Scientist: The site on this DUF7344 domain-containing protein from Halorussus is mostly helical, with aliphatic and aromatic side chains lying among polar and charged ones. How does a helical minibinder cover the greasy parts while accommodating the rest?

The target sequence is MSDDDFPEDKGELRGVVENDSSIVDRSPSVTADLNTVFSLLSNEHCRYLLYYLVTKEGEVAEIDDAVKGVSKYKAAGEETDKQVNREKVRIELHHSLLPKLRDAEVIDYDQRHGTIRFTGDSALVEWVDHAQHEEVE

The starting binder, 92 residues long, is SEEEEEEEEIEKEAEELIEEVLEEIRATAKAYKIPKLIARLLPPLVKHYARKIVKELRGESKEEIEELILELYAAAIKLIKEYAAEERRRSQ

This is the structural model for those sequences.
Amino acid sequence: MSDDDFPEDKGELRGVVENDSSIVDRSPSVTADLNTVFSLLSNEHCRYLLYYLVTKEGEVAEIDDAVKGVSKYKAAGEETDKQVNREKVRIELHHSLLPKLRDAEVIDYDQRHGTIRFTGDSALVEWVDHAQHEEVE
Amino acid sequence: SEEEEEEEEIEKEAEELIEEVLEEIRATAKAYKIPKLIARLLPPLVKHYARKIVKELRGESKEEIEELILELYAAAIKLIKEYAAEERRRSQ
Repeated sequence: MSDDDFPEDKGELRGVVENDSSIVDRSPSVTADLNTVFSLLSNEHCRYLLYYLVTKEGEVAEIDDAVKGVSKYKAAGEETDKQVNREKVRIELHHSLLPKLRDAEVIDYDQRHGTIRFTGDSALVEWVDHAQHEEVE
Repeated sequence: SEEEEEEEEIEKEAEELIEEVLEEIRATAKAYKIPKLIARLLPPLVKHYARKIVKELRGESKEEIEELILELYAAAIKLIKEYAAEERRRSQ
């Protein structure tokens, strides 16, 4: 298996599947999908947000409720005031987590109305569930 | 039929390559000291997408299927390295 032909840096992701692929242009790139899913699931706070959003089963969620949901996942063993913890979570959602999920195209994020809707496909839901069982359950 | 037998052989060889790739991914994650949760997530993800390649390219050449599996493997290795580099920056 450990073949010297495995390139360490030769296979930069950009353009490999999209440019030379015999796959139809409308087919999703499996490498791009891997990169996207791993990026989300490797981030602890992204996982917590995704765990919450998947419980909504595609329904619209209020950002305030998402703050509470993420805060519960973070709160294991906390001795800190939960109100202080929630404000830190709120800042992180607005400035980091929601933009990241929106850019990955797994949510619809309406900043004006303070609402979120999970739009990831069923495969992502399965991987989020798998990660949750490994980490929390 | 001969065609079905060839396709079955290609799929069998692809599954063997997938398992070899997964073992290399596990070893690399261990070498880079990737946290247990993350190290456990990546092989099933790669296996899922690699099997999707085999299914969607049923009837294509062995070389094309294996090339795409190896590209997926290279992407996984890159993800491990990037994750480890980011973790070092955060811990400093």

Colleague: All the structures and binding outcomes here are computed, not measured. The binder presents its second and third helices. Its Leu41, Pro44, Leu45 and His48 lie along a stretch of target that includes Val37, Trp127 and Ala131. Its Tyr49, Leu72 and Leu79 gather around the target's Leu34, and its Ile38, Leu42 and Tyr83 meet the target's Phe38. This design is the current lead until a variant outranks it, and each mutation is made on the current lead.

Scientist: What does L72A do?

Colleague: Predicted binding is greatly reduced. Leu72, on the binder's third helix, rests against the target's Val30 and Leu34, whereas alanine only grazes Leu34. Further along the helix, Leu79 loses the target's Leu34 and Asn35, and Tyr83 loses Phe38. Shortening this side chain probably leaves a hydrophobic gap and loosens the neighbouring part of the helix.

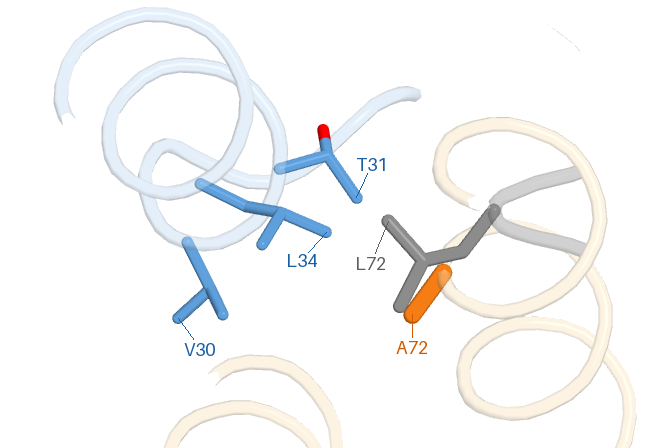
L72A beside target Val30, Thr31 and Leu34, with the old side chain gray, the new one orange and the target's residues blue. Each close-up shows one of several predicted models, with close polar atoms joined by dashes; some don't hold up in repeat predictions, and the text doesn't count them.

Scientist: And H48Y, on the second helix?

Colleague: That variant ranks higher and becomes the current lead. Both histidine and tyrosine lie against the target's Trp127, and the binder settles into a different position. Tyrosine's larger ring may cover the tryptophan better, although the contact partner is the same, so this is an inference.

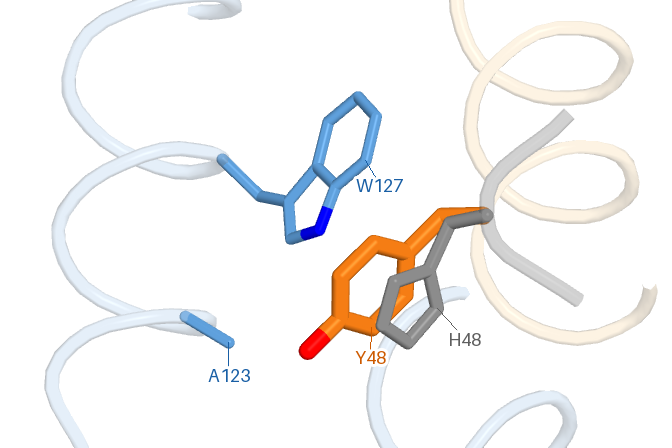
H48Y with target Ala123 and Trp127.

Scientist: With Tyr48 in place, how does L70T fare?

Colleague: Predicted binding is essentially unchanged. Position 70 is on the binder's third helix, but neither leucine nor the smaller, more polar threonine touches the target consistently. The current lead keeps its leucine.

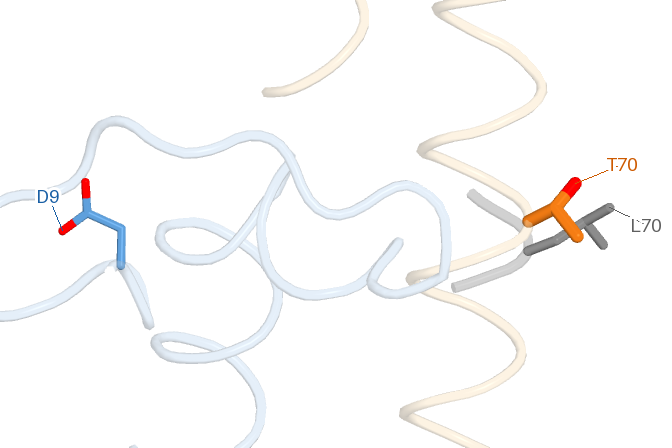
L70T with target Asp9.

Scientist: What about E24D?

Colleague: It ranks about level with the current lead and is not kept. The mutation shortens an acidic side chain on the binder's first helix while preserving its charge. The binder's placement changes, but neither residue has a lasting partner on the target.

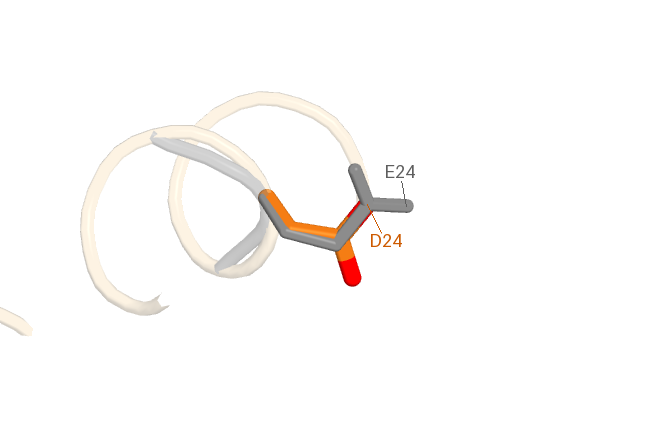
E24D, with the old binder laid onto the new pose and no target residue near enough to draw.

Scientist: Suppose position 70 takes a positive charge, with L70R?

Colleague: The model finds it about as likely to bind, so Leu70 stays. The binder sits differently, yet arginine, for all its reach, finds no regular contact with the target. A charge presumably adds little without a partner.

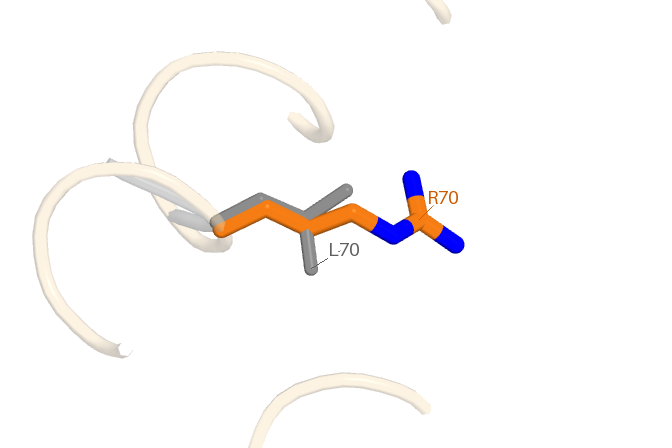
L70R, with the old binder overlaid on the new pose and no target residue within drawing range.

Scientist: How does A74L compare?

Colleague: Predicted affinity holds steady. Neither alanine nor leucine at this third-helix position reliably engages the target. The binder's Leu45 does pick up the target's Leu34, but with no apparent benefit, and the mutation is left behind.

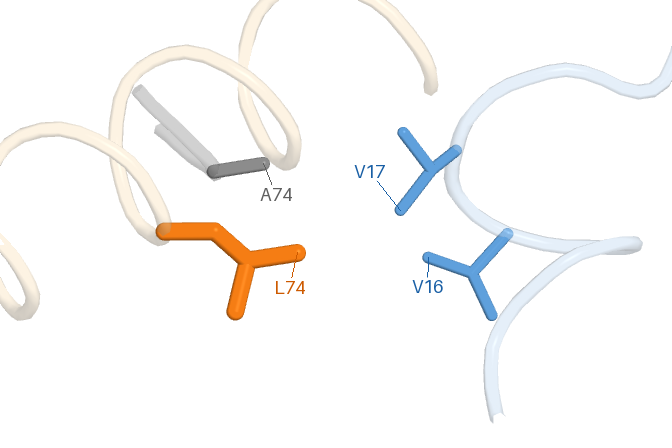
A74L with target Val16 and Val17.

Scientist: What happens with Y49L?

Colleague: The modelled interaction gets much weaker. Tyr49, on the binder's second helix, spans the target's Val30, Asp33 and Leu34, while leucine reaches only Leu34. The binder moves, its Val46 and Leu72 lose Leu34, and its Leu37 loses the target's Glu134. New contacts from binder Leu45 to target Leu34 and from binder Ala75 to target Thr31 do not compensate. Being hydrophobic seems insufficient here without the ring's reach and shape.

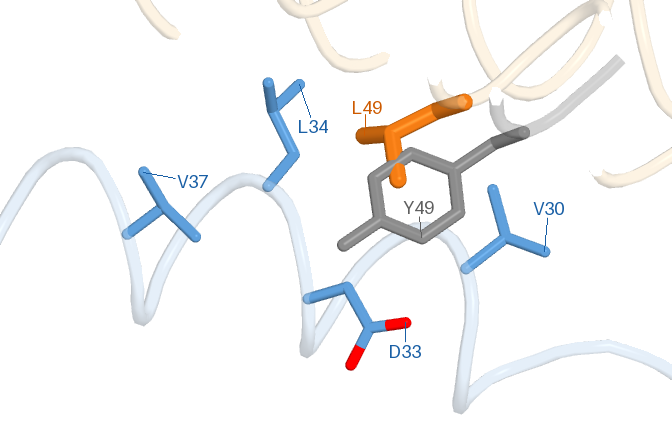
Y49L among target Val30, Asp33, Leu34 and Val37.

Scientist: And exchanging a leucine for an aromatic residue, with L79F?

Colleague: It ranks far lower. Leu79, on the binder's third helix, fits against the target's Leu34, Asn35 and Phe38. Phenylalanine keeps Phe38 but meets Ser42 in place of Leu34 and Asn35, and the binder is repositioned. Binder Leu41 gains the target's His130, and binder Leu45 gains Leu34 and Phe38, without rescuing the variant. The rigid ring probably cannot sit where the branched leucine does.

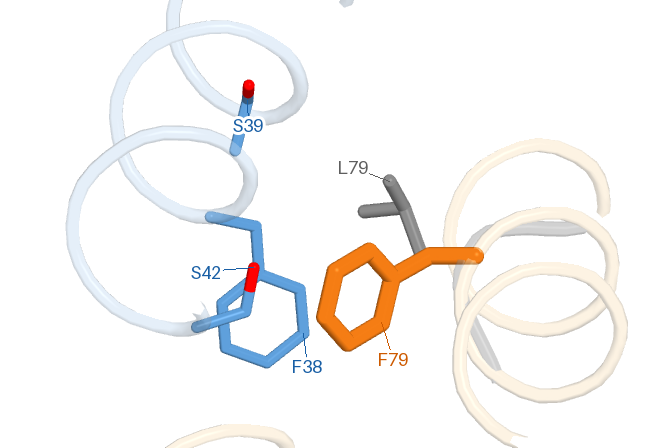
L79F with target Phe38, Ser39 and Ser42, the old binder laid onto the new pose.

Scientist: Does K78Q, next door, make a difference?

Colleague: Predicted binding stays about the same, and Lys78 is retained. The binding geometry changes, but neither lysine nor neutral glutamine holds a contact with the target. Adjacent residues on a helix point about a hundred degrees apart, so they can have very different roles.

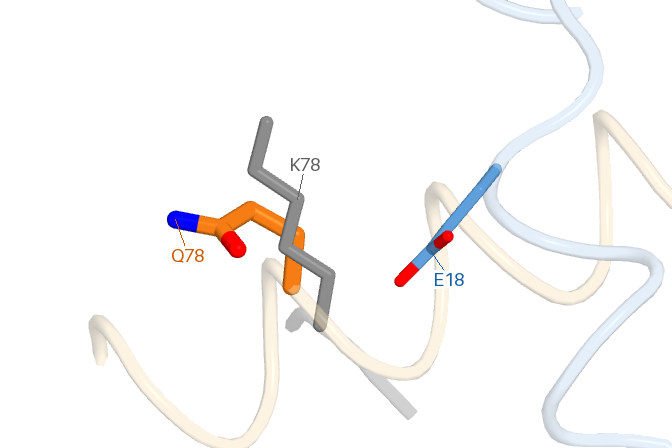
K78Q with target Glu18.

Scientist: What comes of a larger ring at 49, with Y49W?

Colleague: Predicted affinity decreases sharply. Tryptophan keeps the tyrosine's contacts with the target's Val30, Asp33 and Leu34 and adds Ala123 and Trp127, while the binder's Tyr48 gains the target's Glu126. Those contacts do not explain the drop. The binder does change position, so the bulkier ring may force a poorer overall fit. With both leucine and tryptophan doing badly, the site appears to suit tyrosine's particular dimensions.

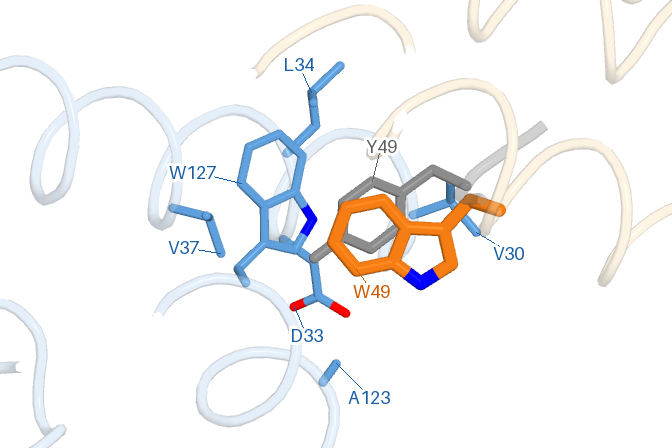
Y49W among target Val30, Asp33, Leu34, Val37, Ala123 and Trp127.

Scientist: How about L79R?

Colleague: By the model, it is less likely to bind. Arginine still touches the target's Phe38 but gives up Leu34 and Asn35. The binder realigns, bringing its Leu41 against the target's His130. Arginine's flexible stem may partly stand in for leucine, but its charged tip makes no salt bridge and is a poor match for this largely nonpolar spot.

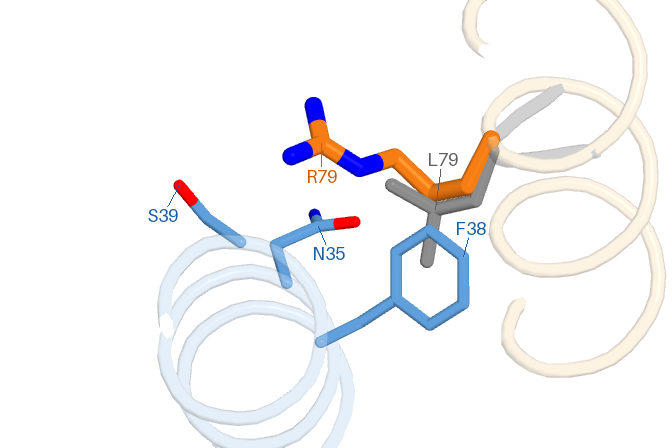
L79R with target Asn35, Phe38 and Ser39, the old binder overlaid on the new pose.

Scientist: Where does A74I land?

Colleague: It ranks alongside the current lead, which keeps Ala74. Isoleucine, like alanine and leucine, forms no persistent contact with the target from here. The binder's Leu68 loses the target's Ser27 at no evident cost.

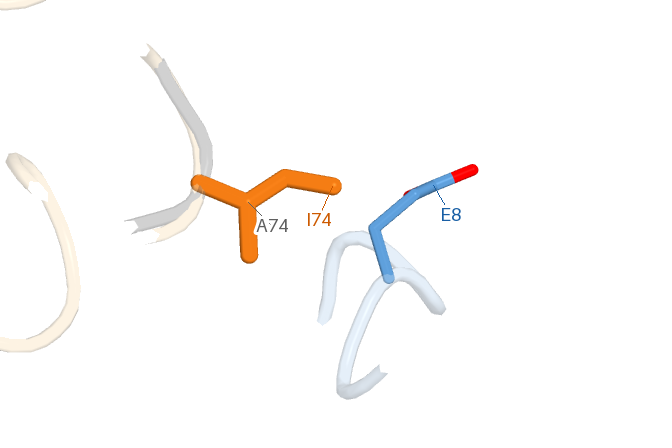
A74I with target Glu8, the old binder laid onto the new pose.

Scientist: And Y48L?

Colleague: Predicted binding is reduced, so Tyr48 stays. Leucine touches the target's Ala123 instead of Trp127. As the binder moves, its Pro44 also loses Trp127 and its Leu37 loses the target's Arg47. A new backbone hydrogen bond from binder Leu41 to Trp127 and a contact from binder Leu45 to target Leu34 do not make up the difference. Taken with histidine, this suggests that position 48 benefits from a broad ring against the tryptophan.

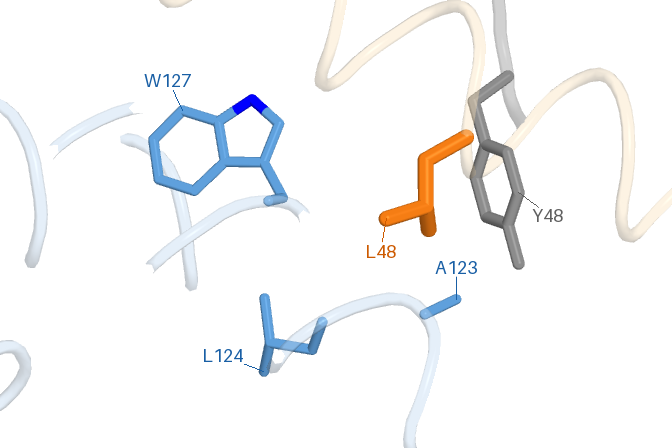
Y48L with target Ala123, Leu124 and Trp127.

Scientist: What does the model make of L79T?

Colleague: The variant is much less likely to bind, by the model. Threonine hydrogen-bonds to the target's Asn35 and still touches Phe38, which the binder's Leu45 now reaches too, but it loses Leu34. Phenylalanine, arginine and threonine all give up that contact and all rank lower, which suggests that bridging Leu34 and Phe38 matters more here than adding a hydrogen bond.

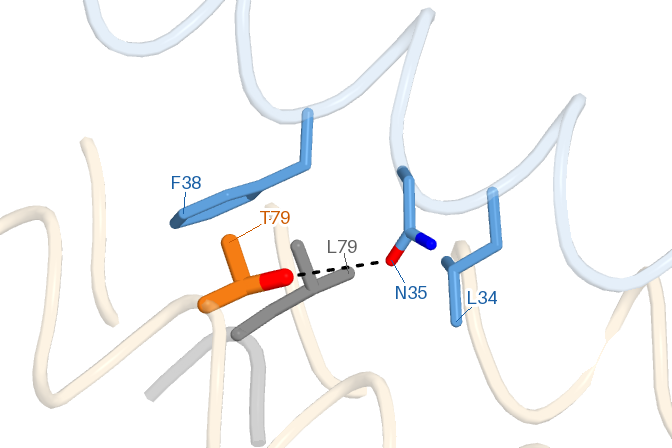
L79T with target Leu34, Asn35 and Phe38.

Scientist: What is the effect of L45M?

Colleague: Predicted affinity increases, and this becomes the current lead, carrying Tyr48 and Met45. On the binder's second helix, Leu45 contacts the target's Val37 and Trp127. Methionine keeps both and extends to Leu34 and Phe38. Binder Leu37 also gains target Ala131, binder Leu41 gains the target's own Leu41, and binder Tyr49 gains Trp127, although binder Pro44 loses it. The longer, unbranched side chain probably bends to fill the hydrophobic space between the target's helices more fully.

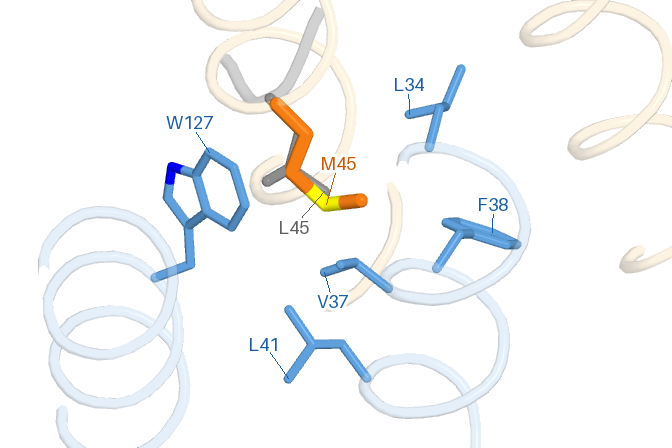
L45M among target Leu34, Val37, Phe38, Leu41 and Trp127.

Scientist: On that background, what about E60V?

Colleague: The modelled interaction is about as strong as before, and the mutation is not adopted. Position 60 lies in a binder loop, where neither glutamate nor valine stays in touch with the target. The binder's Leu37 loses the target's Glu134, with little consequence.

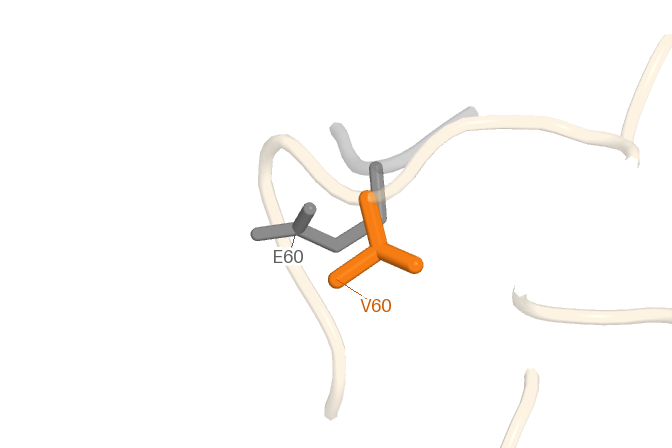
E60V, with the old binder laid onto the new pose and no target residue close enough to show.

Scientist: How does M45K turn out?

Colleague: Predicted binding is severely reduced. Lysine keeps only the target's Trp127, abandoning Leu34, Val37 and Phe38. The binder is displaced, its Leu37 losing the target's Glu134 and Glu135 and its Leu41 losing the target's Leu41. Binder Glu24, Tyr32 and Ile34 now touch target Leu13, Pro7 and Phe38, respectively. Lysine is long and flexible like methionine, so the likely problem is its charge, which is costly to bury among hydrophobic side chains.

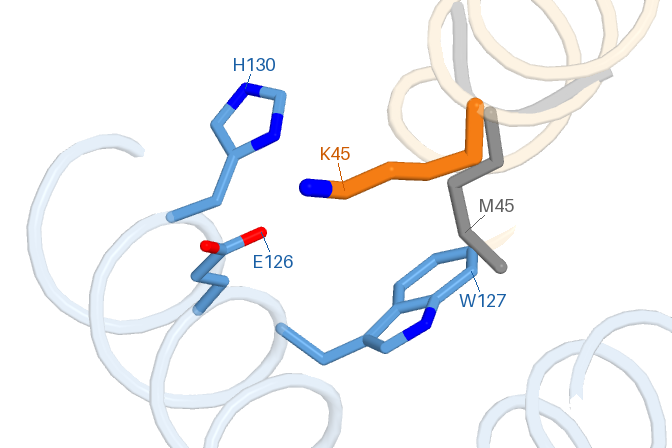
M45K with target Glu126, Trp127 and His130, the old binder overlaid on the new pose.

Scientist: And R40L?

Colleague: Predicted affinity is about unchanged. Arg40, on the binder's second helix, forms a salt bridge with the target's Glu134, and leucine simply leans against that residue. Water competes for exposed charges, which may be why the salt bridge seems dispensable. The current lead keeps arginine.

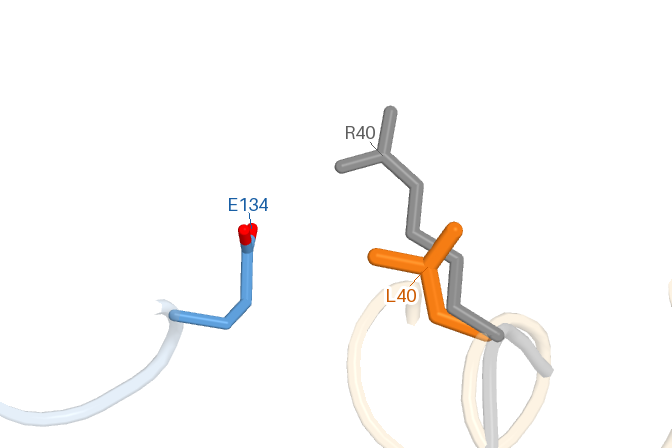
R40L with target Glu134.

Scientist: What if the charge is reversed, with R40E?

Colleague: The ranking hardly moves, and Arg40 stays. Glutamate puts a negative charge near the target's Glu134, and the binder's Leu37 loses its contact there. However, the binder's Lys36 forms a new salt bridge with Glu134, which may offset the repulsion. Since leucine is tolerated as well, the charge at position 40 appears to matter little.

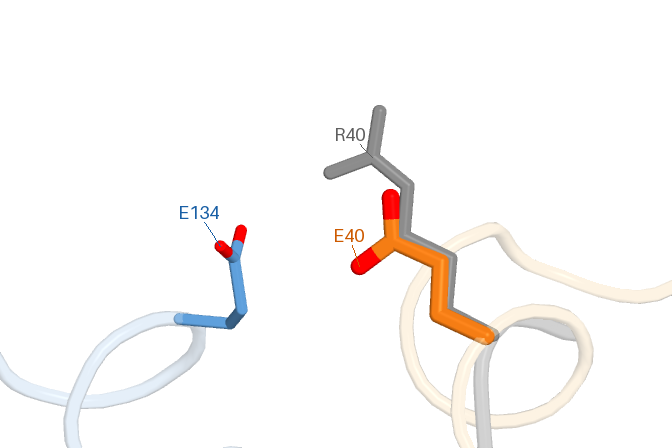
R40E with target Glu134.

Scientist: Which design comes out best overall?

Colleague: The one carrying H48Y and L45M. It ranks far higher than the start, and its interface is predicted with confidence.

Its sequence is SEEEEEEEEIEKEAEELIEEVLEEIRATAKAYKIPKLIARLLPPMVKYYARKIVKELRGESKEEIEELILELYAAAIKLIKEYAAEERRRSQ

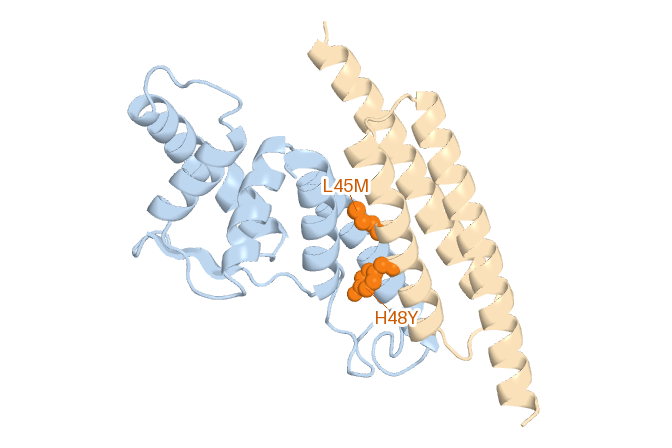
The final complex, with the target pale blue, the binder pale orange and the side chains that differ from the start as orange spheres.

Scientist: So what does this target want from a binder?

Colleague: The predictions favor closely fitted hydrophobic coverage of the target's Val30, Leu34, Val37, Phe38 and Trp127. On the binder's second helix, that means a flexible, nonpolar methionine at 45, a tyrosine at 48 against Trp127, and a tyrosine at 49 reaching across Val30, Asp33 and Leu34. On the third helix, they favor leucine at 72, covering Val30 and Leu34, and leucine at 79, bridging Leu34 and Phe38. Binder Leu37, Ile38, Leu41, Leu42 and Tyr83 also line the interface, though no variant tests them.

The substitutions at binder positions 24, 40, 60, 70, 74 and 78 make little predicted difference. What the predictions disfavor is shrinking 49, 72 or 79, putting a bulkier ring at 49 or 79, giving up the ring at 48, and placing a positive charge at 45 or 79. An extra contact or hydrogen bond is not expected to help if it costs the fit of this hydrophobic core.